An antibody Fv against elongation factor 1-beta

The binder covers a patch of elongation factor 1-beta from Thermoprotei that runs from the end of a helix, through an exposed loop and into a strand, with the N-terminus and a second loop alongside. Everything said here about structures and binding comes from computational prediction, not measurement.

Target sequence: MGKLVVIIKVFPKDININLDNLVETIRKNLPSYYEIKKYEKVPIAFGLSALVLSITMPEDVKGGTEELENLIRNLGEVSEVNVEYVSRI

Starting Fv: VH: EVQLQQSGAELVRAGSSVKMSCKASGYTFTDYAMNWVKQRPGQGLEWIGYIDPEDDFTKYNEKFKGKTTLTVDKSSSTAYMQLRSLTSEDSAVYFCARALTEEYPGYFGYWGQGTTLTVSS VL: DISMTQGTSSLSARLGDRVTISCRASQDVSNYLNWYQQKPDGTVSLLIYYADSLQSGVPSRFSGSGSGTDYSLTISTLEQEDIATYFCQQDYRHPLTFGGGTKLEIK

Structure prediction before any mutation:
Amino acid sequence: MGKLVVIIKVFPKDININLDNLVETIRKNLPSYYEIKKYEKVPIAFGLSALVLSITMPEDVKGGTEELENLIRNLGEVSEVNVEYVSRI
Amino acid sequence: EVQLQQSGAELVRAGSSVKMSCKASGYTFTDYAMNWVKQRPGQGLEWIGYIDPEDDFTKYNEKFKGKTTLTVDKSSSTAYMQLRSLTSEDSAVYFCARALTEEYPGYFGYWGQGTTLTVSS
Amino acid sequence: DISMTQGTSSLSARLGDRVTISCRASQDVSNYLNWYQQKPDGTVSLLIYYADSLQSGVPSRFSGSGSGTDYSLTISTLEQEDIATYFCQQDYRHPLTFGGGTKLEIK
Repeated sequence: MGKLVVIIKVFPKDININLDNLVETIRKNLPSYYEIKKYEKVPIAFGLSALVLSITMPEDVKGGTEELENLIRNLGEVSEVNVEYVSRI
Repeated sequence: EVQLQQSGAELVRAGSSVKMSCKASGYTFTDYAMNWVKQRPGQGLEWIGYIDPEDDFTKYNEKFKGKTTLTVDKSSSTAYMQLRSLTSEDSAVYFCARALTEEYPGYFGYWGQGTTLTVSS
Repeated sequence: DISMTQGTSSLSARLGDRVTISCRASQDVSNYLNWYQQKPDGTVSLLIYYADSLQSGVPSRFSGSGSGTDYSLTISTLEQEDIATYFCQQDYRHPLTFGGGTKLEIK
């Protein structure tokens, strides 16, 4: 028993990256025990937005959110990843 | 004990829709995802998707998007699957399967008895 | 999609034999590999989850092994009630996928 909700902000490399497509690329590259429950686009500068993802994961994943962060950060379209919030649910 | 009781066999015409049910008992319904699985005669198993009764979140196998709709009724602890625009390819046995644990929805821990659907032309 | 291949679709063995059923994934599934039994009457039950963890109530003659892309289900001493079709399934990547099944018969 035990899941976490993780709020994670994903910064694209440039303004030309389609954020809806980026979400689908992320979905394809995550193990099935991570589930993107919802997402929104948040402005961070003129013309540039970030993704804010709400993701559920098992609390027993070794290293906490480290795997999740690295899998997203290693995508070619991604500049930076910040975990904003983690809570048990 | 965990039990999943599925609705009875269906004989329906091609082009119509059908909605089948999976009534759960023996556990807290909202704690576990409910998966649906298709088995055509003499063939293997195909995962259709799951629904999380807590928040109605659904995840579909892309093959079944547009064909299927998964819903739940928390008050009756019942999951539903609707199939639309039926063809002979939809003739199969359909299982509901509860996740074994809360955190890993893809371990199909408990299975219903299956609902046989026959689509007539 | 990760495709799952079971090496044989049908297998005959005698009571008391050791039986091994193989399953190969098209890519690493990191032990997120489960085994199911479907009896002749159509009922399906979980036998093994996470490659080698035995589900509650499953006889100890069943065991799972393997890693990466190659996994096996072993029945140490085959019994009459073990007549069934056995499916492997990965839950590492969506869509979740099953092997084609191995039908086990007693000769």

Binder residues carry H: for the heavy chain or L: for the light chain, and target residues have no prefix. Numbering is sequential along each chain and follows no antibody scheme.

At the outset, the light chain sits over the target's loop from Leu30 to Tyr33, CDR-H2 faces Glu35 and Lys37 on the strand, and CDR-H3 reaches Pro58 and Asp60. Each mutant is made from the running best, initially this starting Fv, and compared with it.

Does H:Pro105Val reduce predicted binding? Yes, greatly. This CDR-H3 proline has no steady contact with the target, yet with valine the complex cannot be modelled with confidence. Proline restricts the backbone, so it may shape the loop that presents its neighbours H:Glu103 and H:Tyr104.

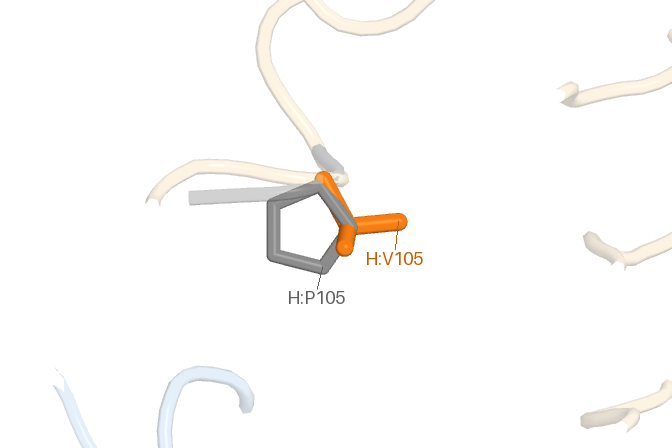
H:Pro105Val laid onto the earlier pose, with the old side chain gray and the new one orange; target residues, blue in these close-ups, are too distant to appear. Here and below, any dashes link polar atoms that lie close in one sampled model; the text goes by what most predictions agree on, which may be fewer bonds.

Is the target expected to be bound less tightly after L:Tyr92Glu? Yes, far less tightly. The CDR-L3 tyrosine rests against Pro31 and Tyr33, and its backbone hydrogen-bonds to that of Ser32. The mutant has no reliable placement on the target. A charged carboxylate is probably a poor replacement for a ring beside two largely nonpolar side chains.

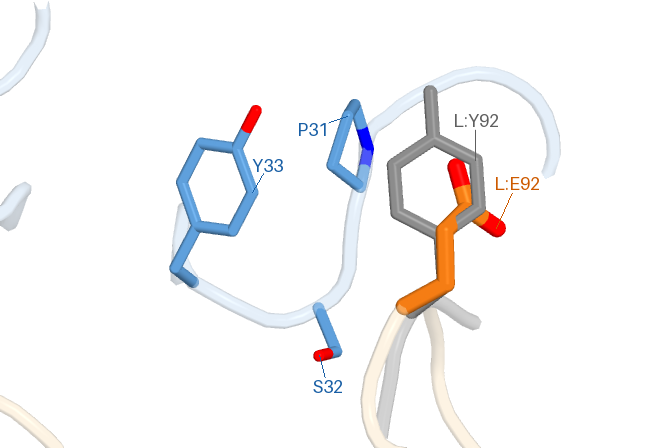
L:Tyr92Glu laid onto the earlier pose, with target Pro31, Ser32 and Tyr33.

Is a colleague right to expect poorer binding from L:Asp91Glu? Yes, predicted binding falls sharply. The aspartate, also in CDR-L3, hydrogen-bonds to Ser32 through its backbone, whereas the glutamate mutant yields no trustworthy pose. The charge is unchanged, so the extra methylene may crowd the loop and displace that backbone.

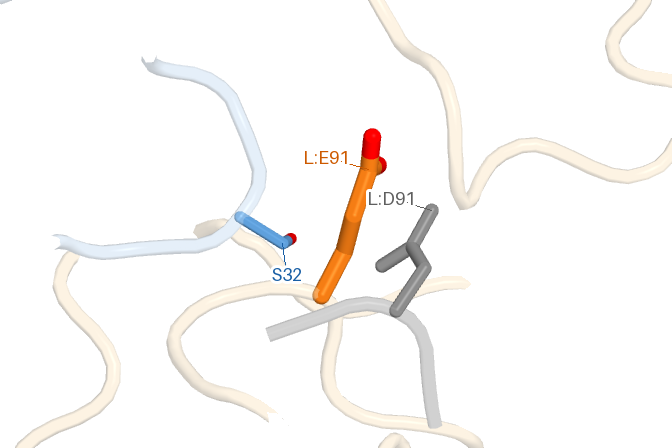
L:Asp91Glu with target Ser32.

Does L:Arg93Phe improve predicted recognition of the target? Yes, recognition improves. In CDR-L3, arginine hydrogen-bonds to the backbone of Lys28 and lies against Leu30. Phenylalanine gives up the hydrogen bond but spreads over Asn29, Leu30 and Pro31. A ring seems to suit this surface better than a flexible, charged chain. The mutant becomes the running best.

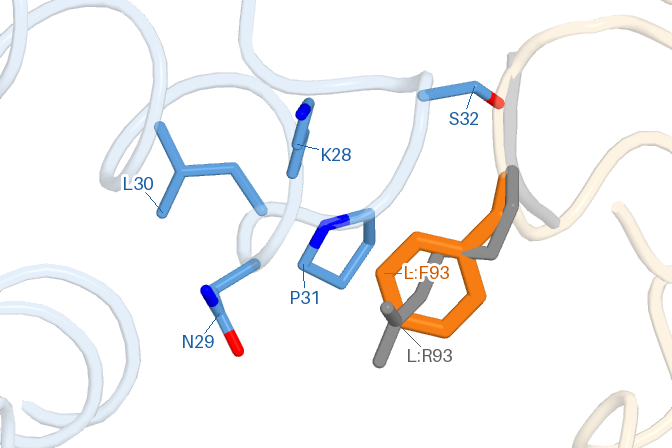
L:Arg93Phe with target residues Lys28 through Ser32.

Does H:Glu103Met weaken binding in the model? Yes, it weakens it. The CDR-H3 glutamate lies against Lys3 and Pro58, close to the like charge of Asp60. Methionine removes that clash of charges and meets Gly2, Pro58 and Asp60, while H:Asp52 gains a salt bridge to Lys3. These apparent gains leave the result unexplained, though an acid near Lys3 may be worth more than the repulsion costs.

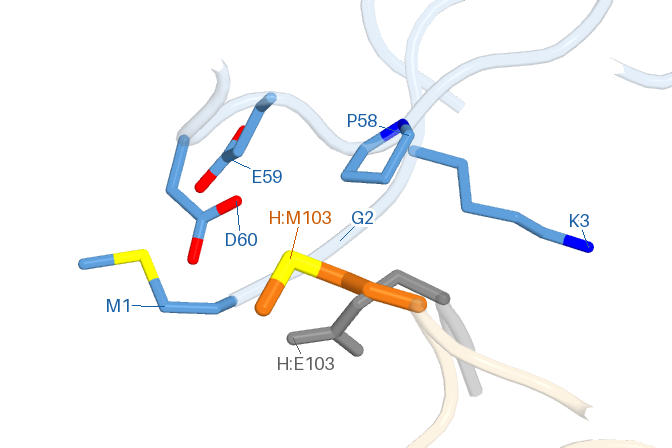
H:Glu103Met with target Met1 through Lys3 and Pro58 through Asp60.

Will the predicted hold on the target be looser after H:Asp55Gln? Yes, much looser. This CDR-H2 aspartate forms a salt bridge with Lys37, which the neutral glutamine only grazes. H:Phe57 also loses its contact with Lys37, and H:Lys59 its salt bridge to Glu35. The charge appears to help anchor the whole loop on the strand.

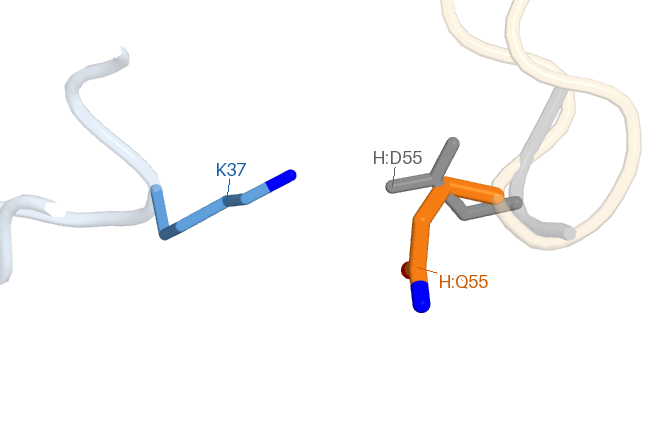
H:Asp55Gln with target Lys37, the old binder laid onto the new pose.

Is it true that H:Lys59Arg is predicted to bind more poorly than the running best? No, it is predicted to bind more strongly. Both residues form a salt bridge from CDR-H2 to Glu35, and both sit near the positive Arg27. Lysine also packs against Glu35, so the contacts show no obvious gain. Arginine's broad guanidinium group may simply pair better with the carboxylate. This substitution joins L:Arg93Phe in the running best.

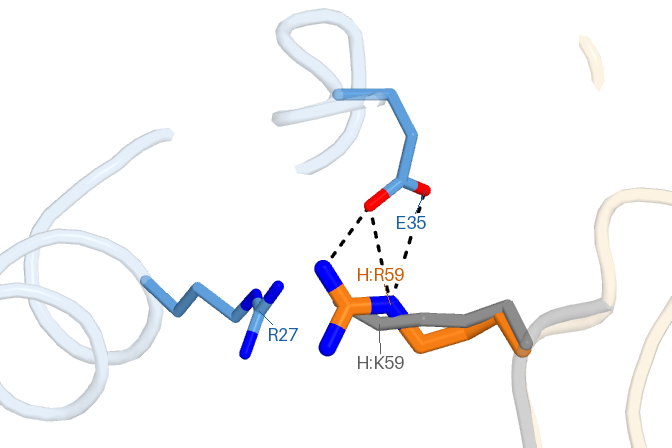
H:Lys59Arg with target Arg27 and Glu35.

Does H:Asp55Tyr confer better recognition in the prediction? No, recognition worsens. The salt bridge to Lys37 disappears, and the tyrosine merely brushes Ile89 at the target's C-terminus. The setback is milder than with glutamine, but neither neutral residue replaces the aspartate, which points to a need for negative charge.

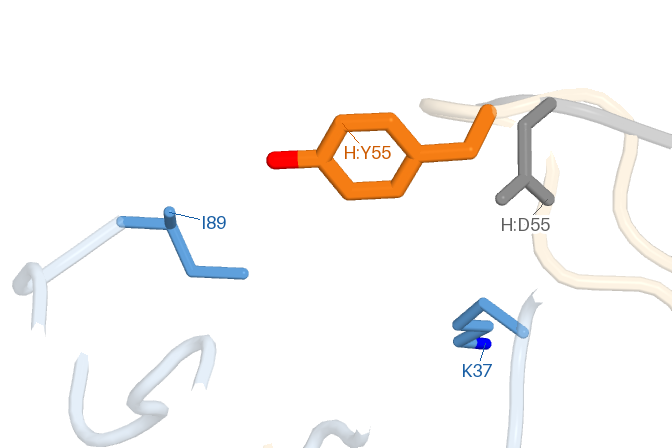
H:Asp55Tyr with target Lys37 and Ile89.

Does L:Tyr32Phe lower the computed binding? No, binding holds. Either ring packs from CDR-L1 against the target's Tyr33, so the hydroxyl seems to add little. With no clear gain, the running best keeps its tyrosine.

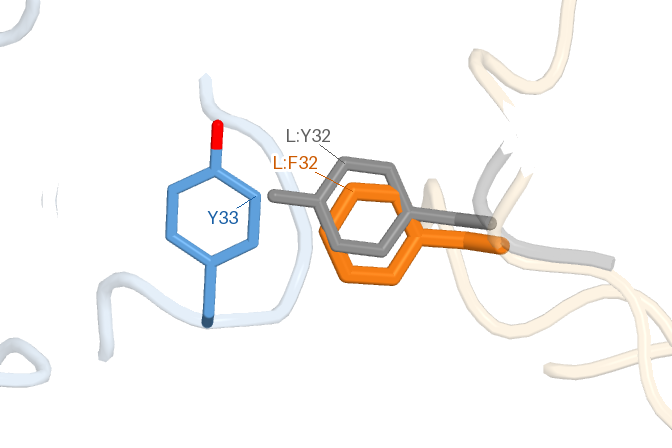
L:Tyr32Phe with target Tyr33.

Will the target be held less tightly in the model after L:Phe93His? No, about equally tightly. Phenylalanine now covers Leu30 and Pro31, while the smaller histidine keeps only Pro31. Elsewhere, H:Arg59 comes to rest against Arg27. A flat ring on Pro31 may be what counts, even a more polar one. Phenylalanine stays.

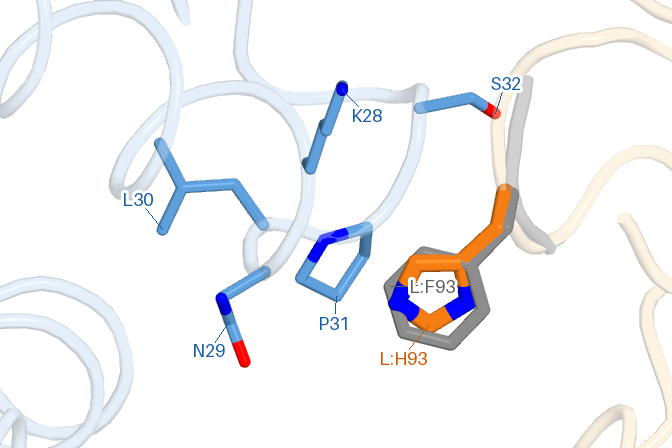
L:Phe93His with target residues Lys28 through Ser32.

Would a colleague be right to expect L:Leu96Phe to bind more poorly? No, predicted binding is stronger. The CDR-L3 leucine scarcely reaches Ser32, whereas phenylalanine packs against it, probably filling spare room beside the target's loop. H:Arg59 also gains packing against Arg27, though that occurred with L:Phe93His without clear benefit. L:Leu96Phe is carried forward in the running best.

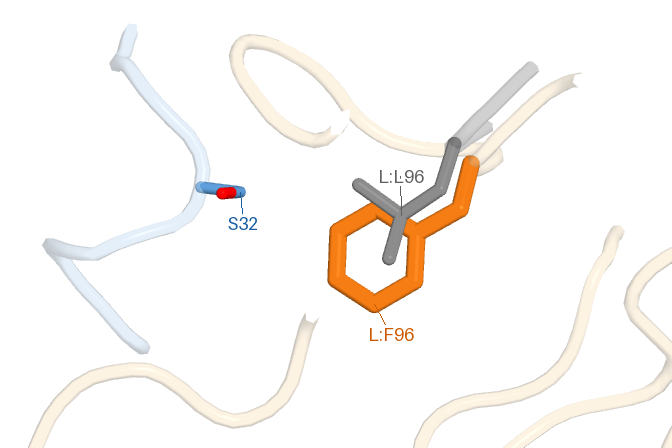
L:Leu96Phe with target Ser32.

Does the reversal H:Arg59Lys improve modelled recognition? No, recognition worsens. Lysine retains the salt bridge to Glu35 and remains near the charge of Arg27, but loses the packing that arginine makes against that residue. Guanidinium groups can stack despite their like charges, which may add to the preference for arginine already seen before L:Leu96Phe.

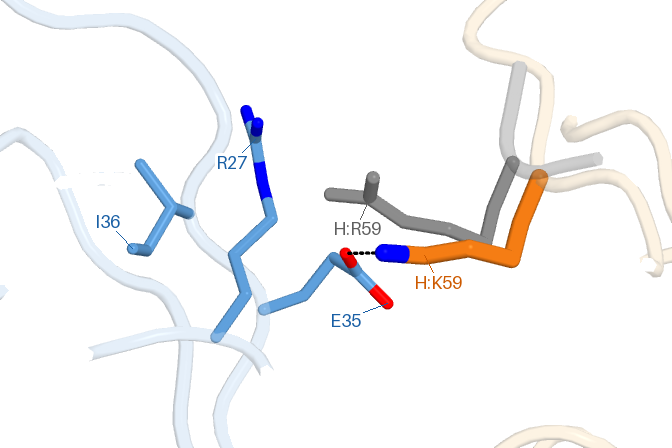
H:Arg59Lys with target Arg27, Glu35 and Ile36.

Does H:Asp52Tyr reduce the expected binding? Yes, by a wide margin. This CDR-H2 aspartate makes a second salt bridge to Lys37, while tyrosine has only glancing contact with Lys3 and Lys37. CDR-H3 changes too: H:Glu103 and H:Tyr104 both leave Pro58, and H:Glu103 moves away from Asp60. Their new hydrogen bonds, to Lys3 and Ser32 respectively, do not compensate. Lost charge and added bulk probably both contribute.

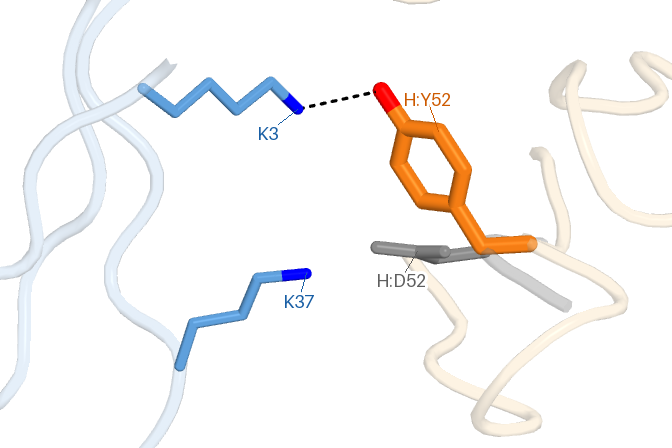
H:Asp52Tyr with target Lys3 and Lys37.

Is binding predicted to be less tight after H:Arg59Tyr? Yes, less tight. Tyrosine loses the salt bridge to Glu35 and the packing on Arg27, making only faint contact with Arg27 and Lys28. Like charges are no longer paired here, or between H:Glu103 and Asp60, but the attraction to Glu35 seems to matter more.

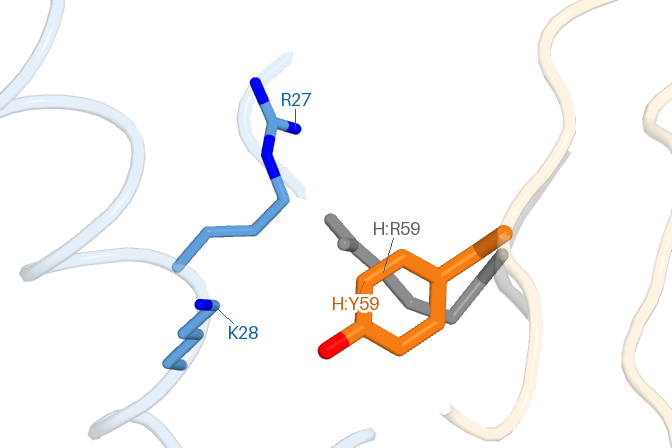
H:Arg59Tyr with target Arg27 and Lys28, the old binder laid onto the new pose.

Is it true, as a colleague might expect, that L:Tyr92Ala binds more poorly? Yes, the prediction agrees. Alanine preserves the backbone hydrogen bond with Ser32 but gives up the packing on Pro31 and Tyr33, and H:Arg59 loses its packing on Arg27. The ring therefore seems valuable in itself. The larger setback with glutamate suggests that a charge here carries a further cost.

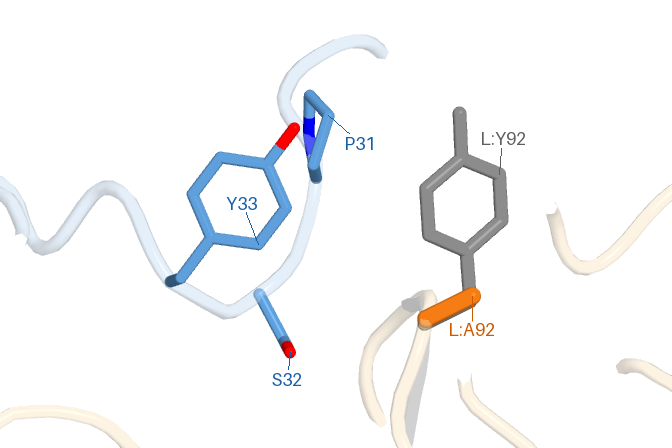
L:Tyr92Ala with target Pro31, Ser32 and Tyr33.

Does H:Phe57Trp give better predicted recognition? No, recognition worsens. Both rings lie across Glu35 and Lys37 from CDR-H2, but with tryptophan H:Asp52 loses its salt bridge to Lys37. The larger indole may disturb the arrangement around that lysine.

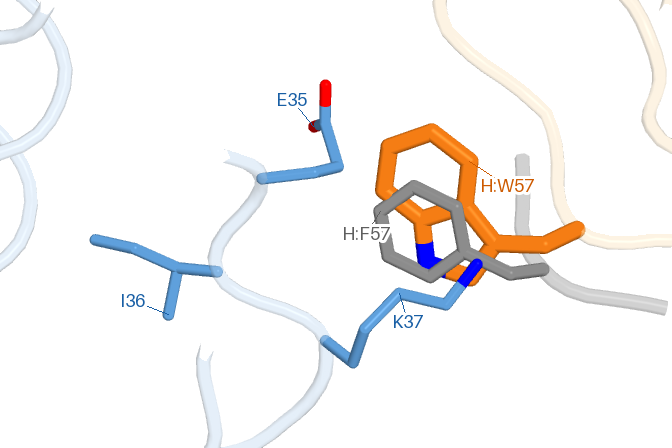
H:Phe57Trp with target Glu35, Ile36 and Lys37.

Does H:Glu102Asp diminish predicted binding? No, it stays about level. Either acid in this CDR-H3 position only skims Lys3. The neighbouring H:Glu103 gains a hydrogen bond to the backbone of Gly2 and leaves the vicinity of Asp60, with no clear net effect. The running best keeps glutamate.

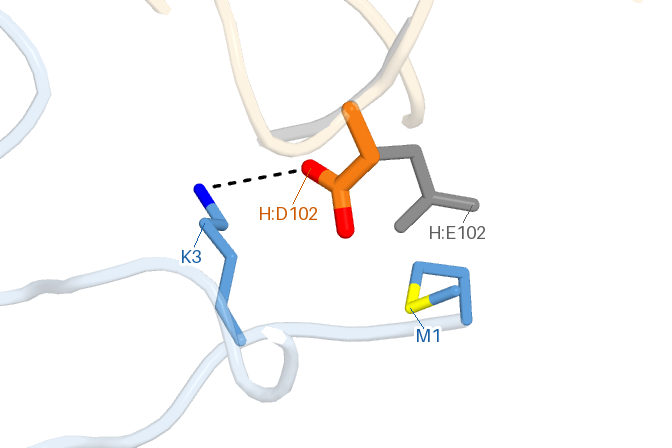
H:Glu102Asp with target Met1 and Lys3.

The best design overall carries L:Arg93Phe, H:Lys59Arg and L:Leu96Phe. It is predicted to bind far better than the starting Fv, and its interface is modelled with confidence.

Final Fv: VH: EVQLQQSGAELVRAGSSVKMSCKASGYTFTDYAMNWVKQRPGQGLEWIGYIDPEDDFTRYNEKFKGKTTLTVDKSSSTAYMQLRSLTSEDSAVYFCARALTEEYPGYFGYWGQGTTLTVSS VL: DISMTQGTSSLSARLGDRVTISCRASQDVSNYLNWYQQKPDGTVSLLIYYADSLQSGVPSRFSGSGSGTDYSLTISTLEQEDIATYFCQQDYFHPFTFGGGTKLEIK

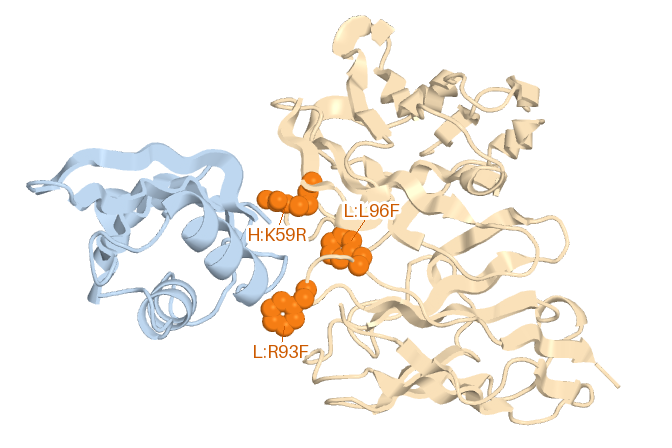
The whole final complex, with the target pale blue, the binder pale orange and the side chains that differ from the start as orange spheres.

Over the target's loop from Leu30 to Tyr33, the predictions favor rings: L:Tyr92 against Pro31 and Tyr33, phenylalanine or histidine at L:93, L:Phe96 against Ser32, and tyrosine or phenylalanine at L:32. The backbones of L:Asp91 and L:Tyr92 supply hydrogen bonds to Ser32. Avoid lengthening the aspartate or replacing that tyrosine with a small or acidic residue.

Along the strand, they favor matched charges. Lys37 calls for aspartates at both H:52 and H:55, and Glu35 for arginine at H:59, along with the untested hydrogen bond from H:Tyr50. Phenylalanine suits H:57 better than the bulkier tryptophan. Every neutral replacement tried at these salt bridges lowers predicted binding.

In CDR-H3, the predictions favor keeping H:Pro105 and H:Glu103 beside H:Tyr104, which meets Tyr33, Pro58 and Asp60, while H:102 accepts either acid. Avoid treating a residue as dispensable just because it makes no contact or sits near a like charge.